# A minibinder against a Flavobacterium DUF4488 domain

This site asks a binder to cover a β-sheet surface where hydrophobic side chains lie among charged and polar ones, and burying a polar group is costly unless it finds a partner. The target is a DUF4488 domain-containing protein from Flavobacterium.

Target sequence: MRQFLLFVLLLTGIFGYSQNSFPESWIGNWKGELEIIAPASGAVQAKFPMEIKIGTTDEAGEWSWTIIYNHKDVRNYLLRAKDKSRGLYEIDELNKIVLDLAVFGNTTISSFEVDKMRIVDFHELKDGKMYFSLISYDESKANLSGSGTAEIPTVKSNVVTAMQRAVLEREK

The 83-residue minibinder meets it with a helix, a strand and neighbouring loops.

Starting sequence: LSPDELELSDAVKQSLLDILREEKLAEWKEAADKGEEAVTIGELELADKPEGSDTPTPYEVTIIASEEDGELVYDFTAKKISN

Backbone model:
Amino acid sequence: MRQFLLFVLLLTGIFGYSQNSFPESWIGNWKGELEIIAPASGAVQAKFPMEIKIGTTDEAGEWSWTIIYNHKDVRNYLLRAKDKSRGLYEIDELNKIVLDLAVFGNTTISSFEVDKMRIVDFHELKDGKMYFSLISYDESKANLSGSGTAEIPTVKSNVVTAMQRAVLEREK
Amino acid sequence: LSPDELELSDAVKQSLLDILREEKLAEWKEAADKGEEAVTIGELELADKPEGSDTPTPYEVTIIASEEDGELVYDFTAKKISN
Repeated sequence: MRQFLLFVLLLTGIFGYSQNSFPESWIGNWKGELEIIAPASGAVQAKFPMEIKIGTTDEAGEWSWTIIYNHKDVRNYLLRAKDKSRGLYEIDELNKIVLDLAVFGNTTISSFEVDKMRIVDFHELKDGKMYFSLISYDESKANLSGSGTAEIPTVKSNVVTAMQRAVLEREK
Repeated sequence: LSPDELELSDAVKQSLLDILREEKLAEWKEAADKGEEAVTIGELELADKPEGSDTPTPYEVTIIASEEDGELVYDFTAKKISN
């Protein structure tokens, strides 16, 4: 009888986990260090504390998404579902800026432009940790190649000039 | 440069601006429109060399935003924090 009850509780836990992927399974306080990565060497050029707090609100299809840089720079945002079945969300920065966010299983990807800078960020939930990364480049500094023909079209290529990484662990 | 100062790499400058721009751009532009400077100060650990370091140490970083030729420009200073 005790073995059967423990088995049922384990299955209930498994069902609860499998029903709630992004963003429900990501709810929590995530803490680590943001690292700015040197070109070529891949070594750390700068680092400081980073936190991401994901929680519930009173509204269906909405979650709190708070980013804290360096203990003091608090960004209180909201995550909103646009079409959950297609993995389409948005981050509302509550200042008229709204950023699209696409979900691919346990990975989120956002790509946006501000002041000629293309910024692409990633969050991956893996093995109980959240892996954050961000790349950026100046879109106006594309290299052009190709012939401009149907056979060999013009291609715009950019050098990525900045990279950030963080490994965040769930705070209990 | 003073002996306790560090010249930041372009990659660090770019990353710091990428983090700050969305929250600070309005403040920076408002000061520039008045012919003033906007100052942002923060503490972070920096590598002493451009190729990076296993042991970054604390610096106080100051970013001064101002206008030059109708565009925002940024002056970065980084001073080592004595322990």

All structures here are models, and the binding effects are predicted from them rather than measured.

## The helix and its flanking contacts

The binder with E22R is predicted to be a stronger hit than the starting sequence. Glu22, late in the helix, sits near the like charge of target Glu93. Arginine makes a salt bridge there and lies against target Ile97, Phe112 and Val114, gains that apparently outweigh its proximity to target Arg75. This mutant becomes the parent sequence.

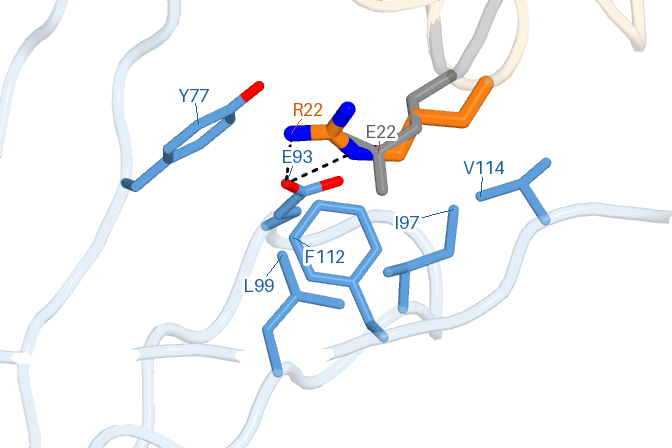
E22R, with the old side chain gray, the new one orange, and target Tyr77, Glu93, Ile97, Leu99, Phe112 and Val114 blue. Dashes in these pictures mark polar contacts in a single prediction; the text counts only contacts that most of the models share.

The Q14E/E51D mutant's modelled grip is looser than before. Binder Gln14 hydrogen-bonds to target Thr161 and to both the side chain and backbone of Ser136. Glutamate, lacking the amide donor, keeps only the Thr161 bond. In the loop, Asp51 gives up a backbone bond to target Ser41. Either loss could matter, and neither substitution is kept.

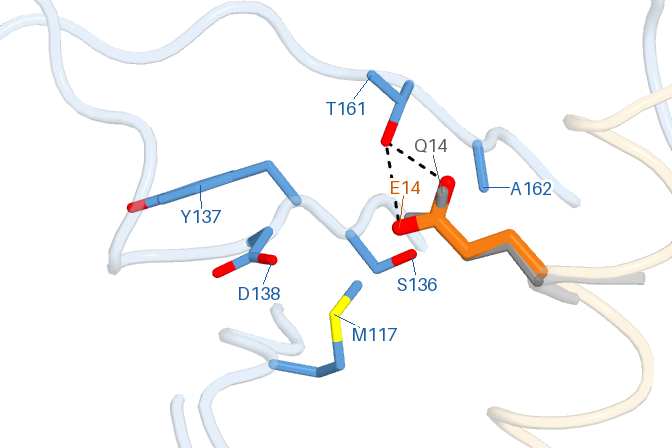
Q14E beside target Met117, Ser136, Thr161 and Ala162.

The R21A/L44N substitutions greatly reduce predicted affinity and are dropped. Alanine removes the helix's salt bridge to target Asp115, while asparagine takes the strand's hydrophobic contact off target Phe48. Backbone pairing with target Gln45 and Lys47 also goes, suggesting a less securely seated strand.

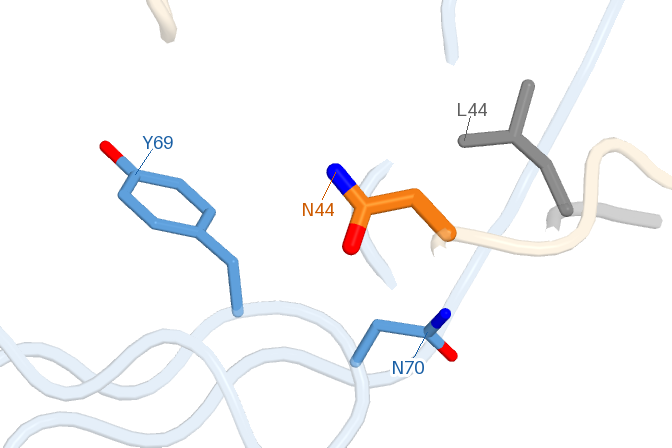
L44N near target Tyr69 and Asn70, with the old binder superposed on the new pose.

Once P56I is made, the predicted interaction stays about as it is in the parent sequence. The loop proline touches target Lys47, and isoleucine reaches Val44 as well. Binder Ser53 loses its backbone bond to that valine, perhaps cancelling the gain. Proline stays.

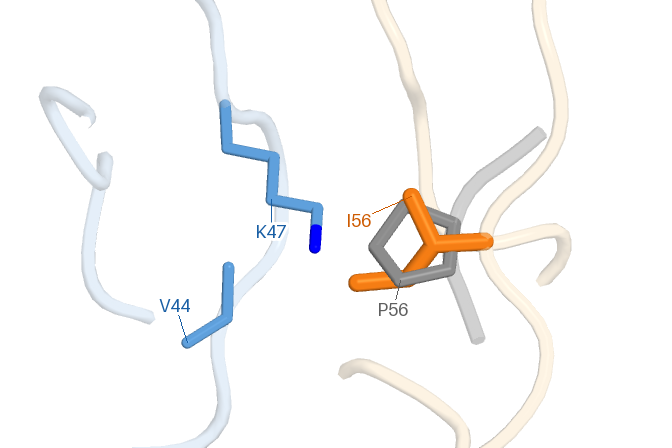
P56I beside target Val44 and Lys47.

The binder with V12H/E45K is a much weaker predicted hit and is set aside. Helix residue Val12 fits against target Ile36, Gln45 and Ala46, whereas the larger, more polar histidine retains only Ile36. On the strand, Lys45 keeps the backbone bond to target Lys47 but no longer packs against it, possibly through repulsion. The binder's loop also sheds hydrogen bonds, so the blame cannot be apportioned.

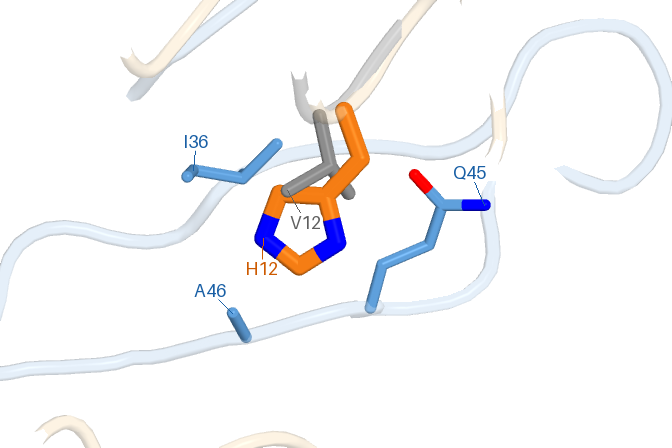
V12H beside target Ile36, Gln45 and Ala46.

The L16F/E23K mutant's computed grip is far looser than the parent's. Both substitutions lie in the helix. Phe16 rests on target Ile36, which leucine only grazes, but Lys23 replaces an acid with a positive charge beside target Arg75. Repulsion is a plausible cause, although the added ring may contribute. Neither is retained.

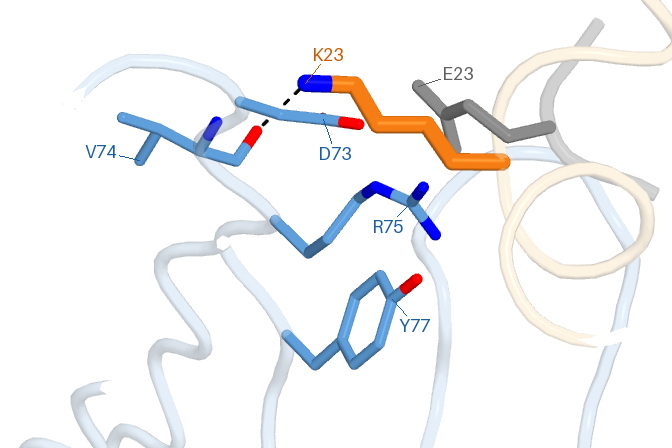
E23K near target Asp73, Val74, Arg75 and Tyr77.

## The strand and the following loop

The L46V/P56F substitutions enhance predicted affinity. Strand position 46 trades contact with target Ala46 for Phe48, and loop residue Phe56 spans target Val44 and Lys47, where proline meets only the lysine. Binder Leu16 also settles against target Phe48. Better hydrophobic burial may outweigh the hydrogen bonds lost elsewhere, though neither substitution can be credited alone. Both join E22R in the parent sequence.

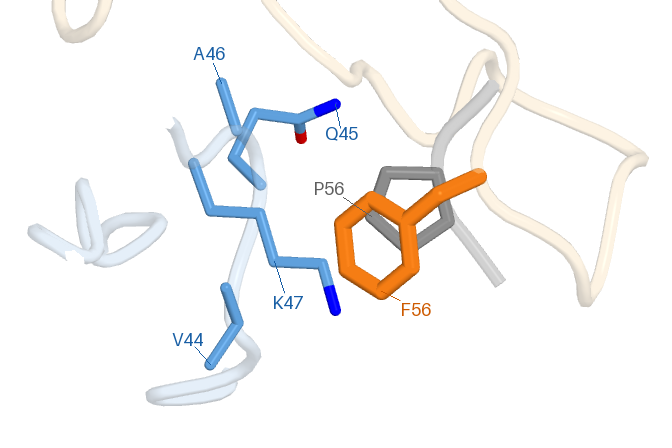
P56F alongside target Val44, Gln45, Ala46 and Lys47.

With P50D, the modelled interaction is essentially preserved. The loop proline only brushes target Gln45, and aspartate finds no lasting partner, so this side chain probably contributes little. The parent sequence stands.

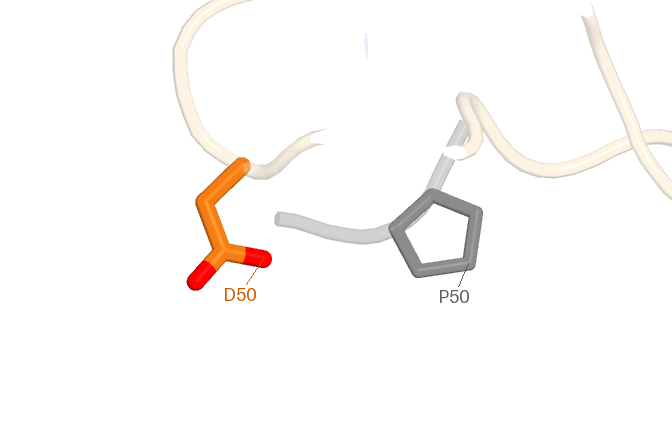
P50D with the old binder superposed on the new pose and no target residue near enough to draw.

## The helix face against the sheet

The binder with S15Y/R22F is expected to be a far weaker hit than the parent and is discarded. Phe22 keeps hydrophobic contact with target Phe112 and Val114 but cannot form the Glu93 salt bridge. Tyr15 adds target Leu34 and Phe48 to serine's contacts, yet binder Ala11 and Val12 lose packing, as though the ring props the helix away.

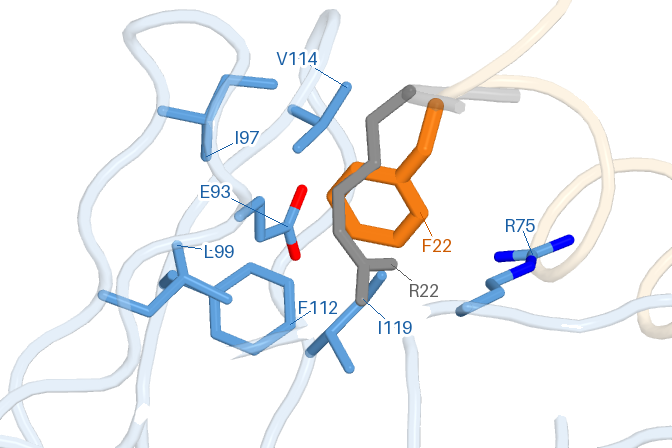
R22F among target Arg75, Glu93, Ile97, Phe112, Val114 and Ile119.

The V12T mutant's predicted grip is about as tight as before. Threonine keeps contact with target Ile36 while losing Gln45 and Ala46. Its valine-like branched shape may be sufficient here, but valine remains in the parent sequence.

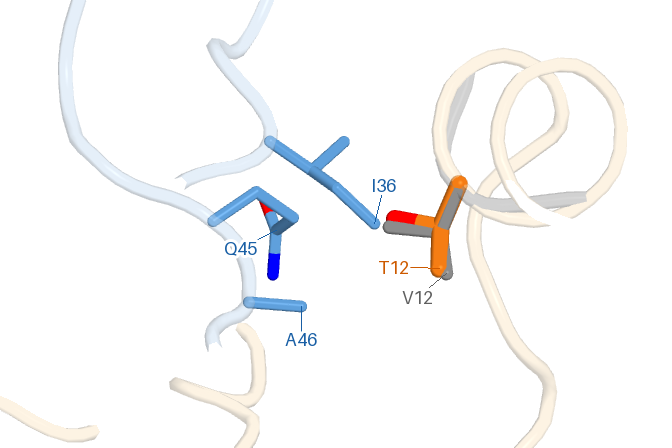
V12T beside target Ile36, Gln45 and Ala46.

The S15L/E45V substitutions sharply reduce computed affinity and are not kept. Leu15 gains target Ala162 and Met163 but loses serine's backbone bond to Gln164, and binder Val12, Leu16 and Arg22 each lose some packing. On the strand, position 45 switches its backbone bond from target Asn70 to Lys47. Crowding at binder position 15 would fit both leucine and tyrosine, though neither is tested alone.

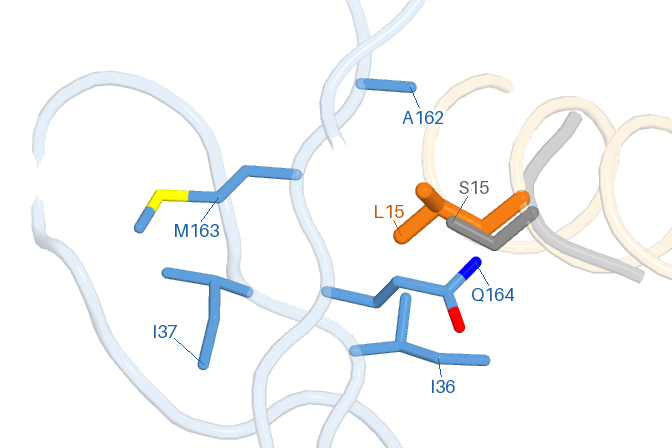
S15L among target Ile36, Ile37, Ala162, Met163 and Gln164.

Once R21V is made, the predicted interaction holds at about the parent's level. Valine forfeits the salt bridge to target Asp115 and merely skims Val114. That bridge therefore looks dispensable, which points toward L44N in the earlier R21A/L44N loss, although alanine and valine need not behave alike. Arginine stays.

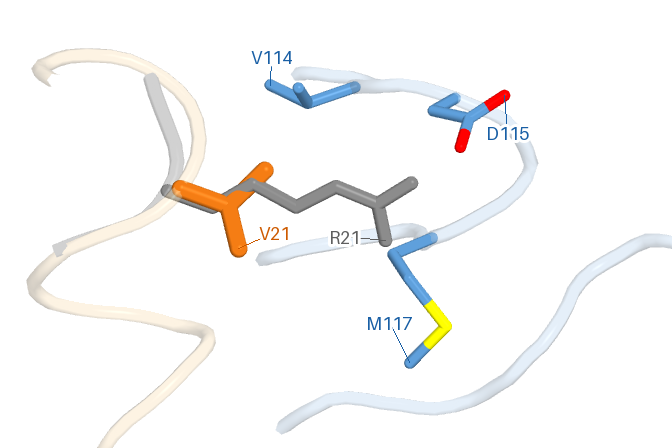
R21V near target Val114, Asp115 and Met117.

The binder with I19Y is a much weaker hit in the prediction. Like isoleucine, tyrosine lies against target Phe48 and Tyr69, and it even adds a hydrogen bond to Asp73. However, binder Leu16 comes off target Phe48, and binder Arg22 off target Ile97 and Val114. The ring is probably too large to let its neighbours sit closely, and isoleucine is retained.

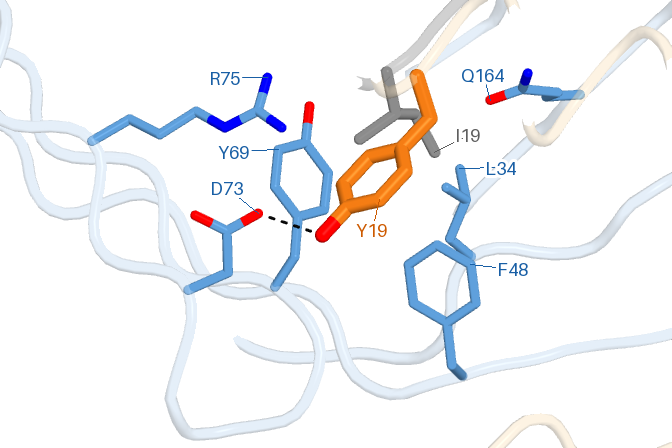
I19Y among target Phe48, Tyr69, Asp73 and Arg75.

## Loop, helix and strand side chains

The F56E mutant's modelled grip is looser than before. Glutamate forms a salt bridge with target Lys47 but gives up the ring's packing against that lysine and Val44. Binder Leu16 and Val46 also leave target Phe48. An ion pair on this loop seems a poor exchange for nonpolar contact, and phenylalanine stays.

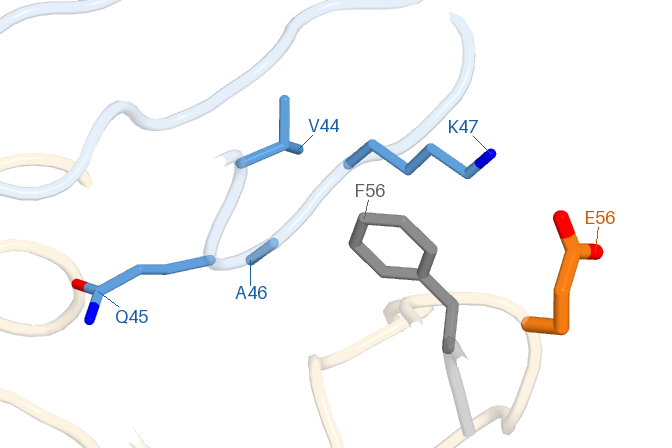
F56E alongside target Val44, Gln45, Ala46 and Lys47.

The D18T/E45D substitutions are roughly neutral for predicted affinity. In the helix, Thr18 keeps contact with target Ile119, adds Leu134, and hydrogen-bonds to Gln164 instead of Ser136. Binder Gln14 loses its own bonds to that serine, so gains and losses may balance. On the strand, Asp45 preserves the backbone bond to target Asn70. The pair is not carried forward.

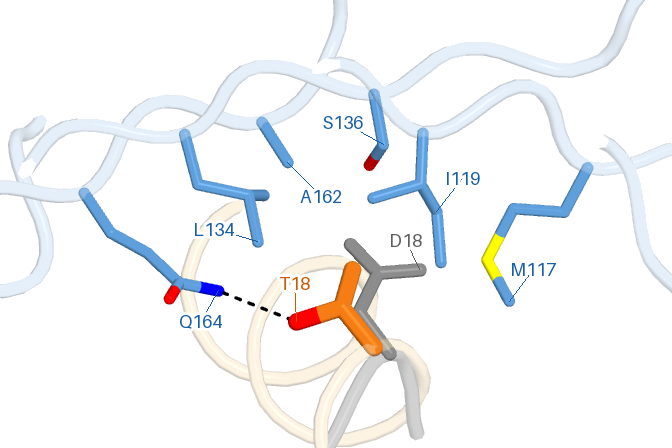
D18T among target Ile119, Leu134, Ser136 and Gln164.

## The whole interface

The best design is E22R/L46V/P56F, predicted to bind far better than the starting sequence, with a confidently modelled interface.

Final sequence: LSPDELELSDAVKQSLLDILRREKLAEWKEAADKGEEAVTIGELEVADKPEGSDTFTPYEVTIIASEEDGELVYDFTAKKISN

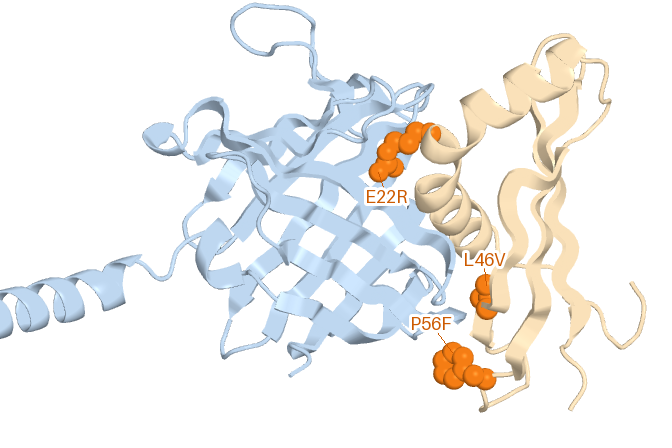
The final complex, with the target pale blue, the binder pale orange, and the side chains changed by E22R/L46V/P56F as orange spheres.

On the helix, the predictions most clearly favor arginine at binder position 22, where it pairs with target Glu93 and covers the adjoining hydrophobic patch. They also favor isoleucine over tyrosine at 19 and a compact branched residue at 12. Judging only from paired substitutions, they prefer an amide at 14 for target Ser136, a small residue at 15, and an acid at 23 beside target Arg75.

Along the strand and loop, they favor nonpolar cover: binder Leu44 and Val46 join Leu16 and Ile19 around target Phe48, while binder Phe56 lies across target Val44 and Lys47. Binder positions 21 and 50 tolerate some change, as do 18 and 45 in the D18T/E45D pair. The models argue against bulky residues under the helix, polar replacements for these hydrophobic contacts, and any new hydrogen bond or salt bridge that costs the surrounding packing.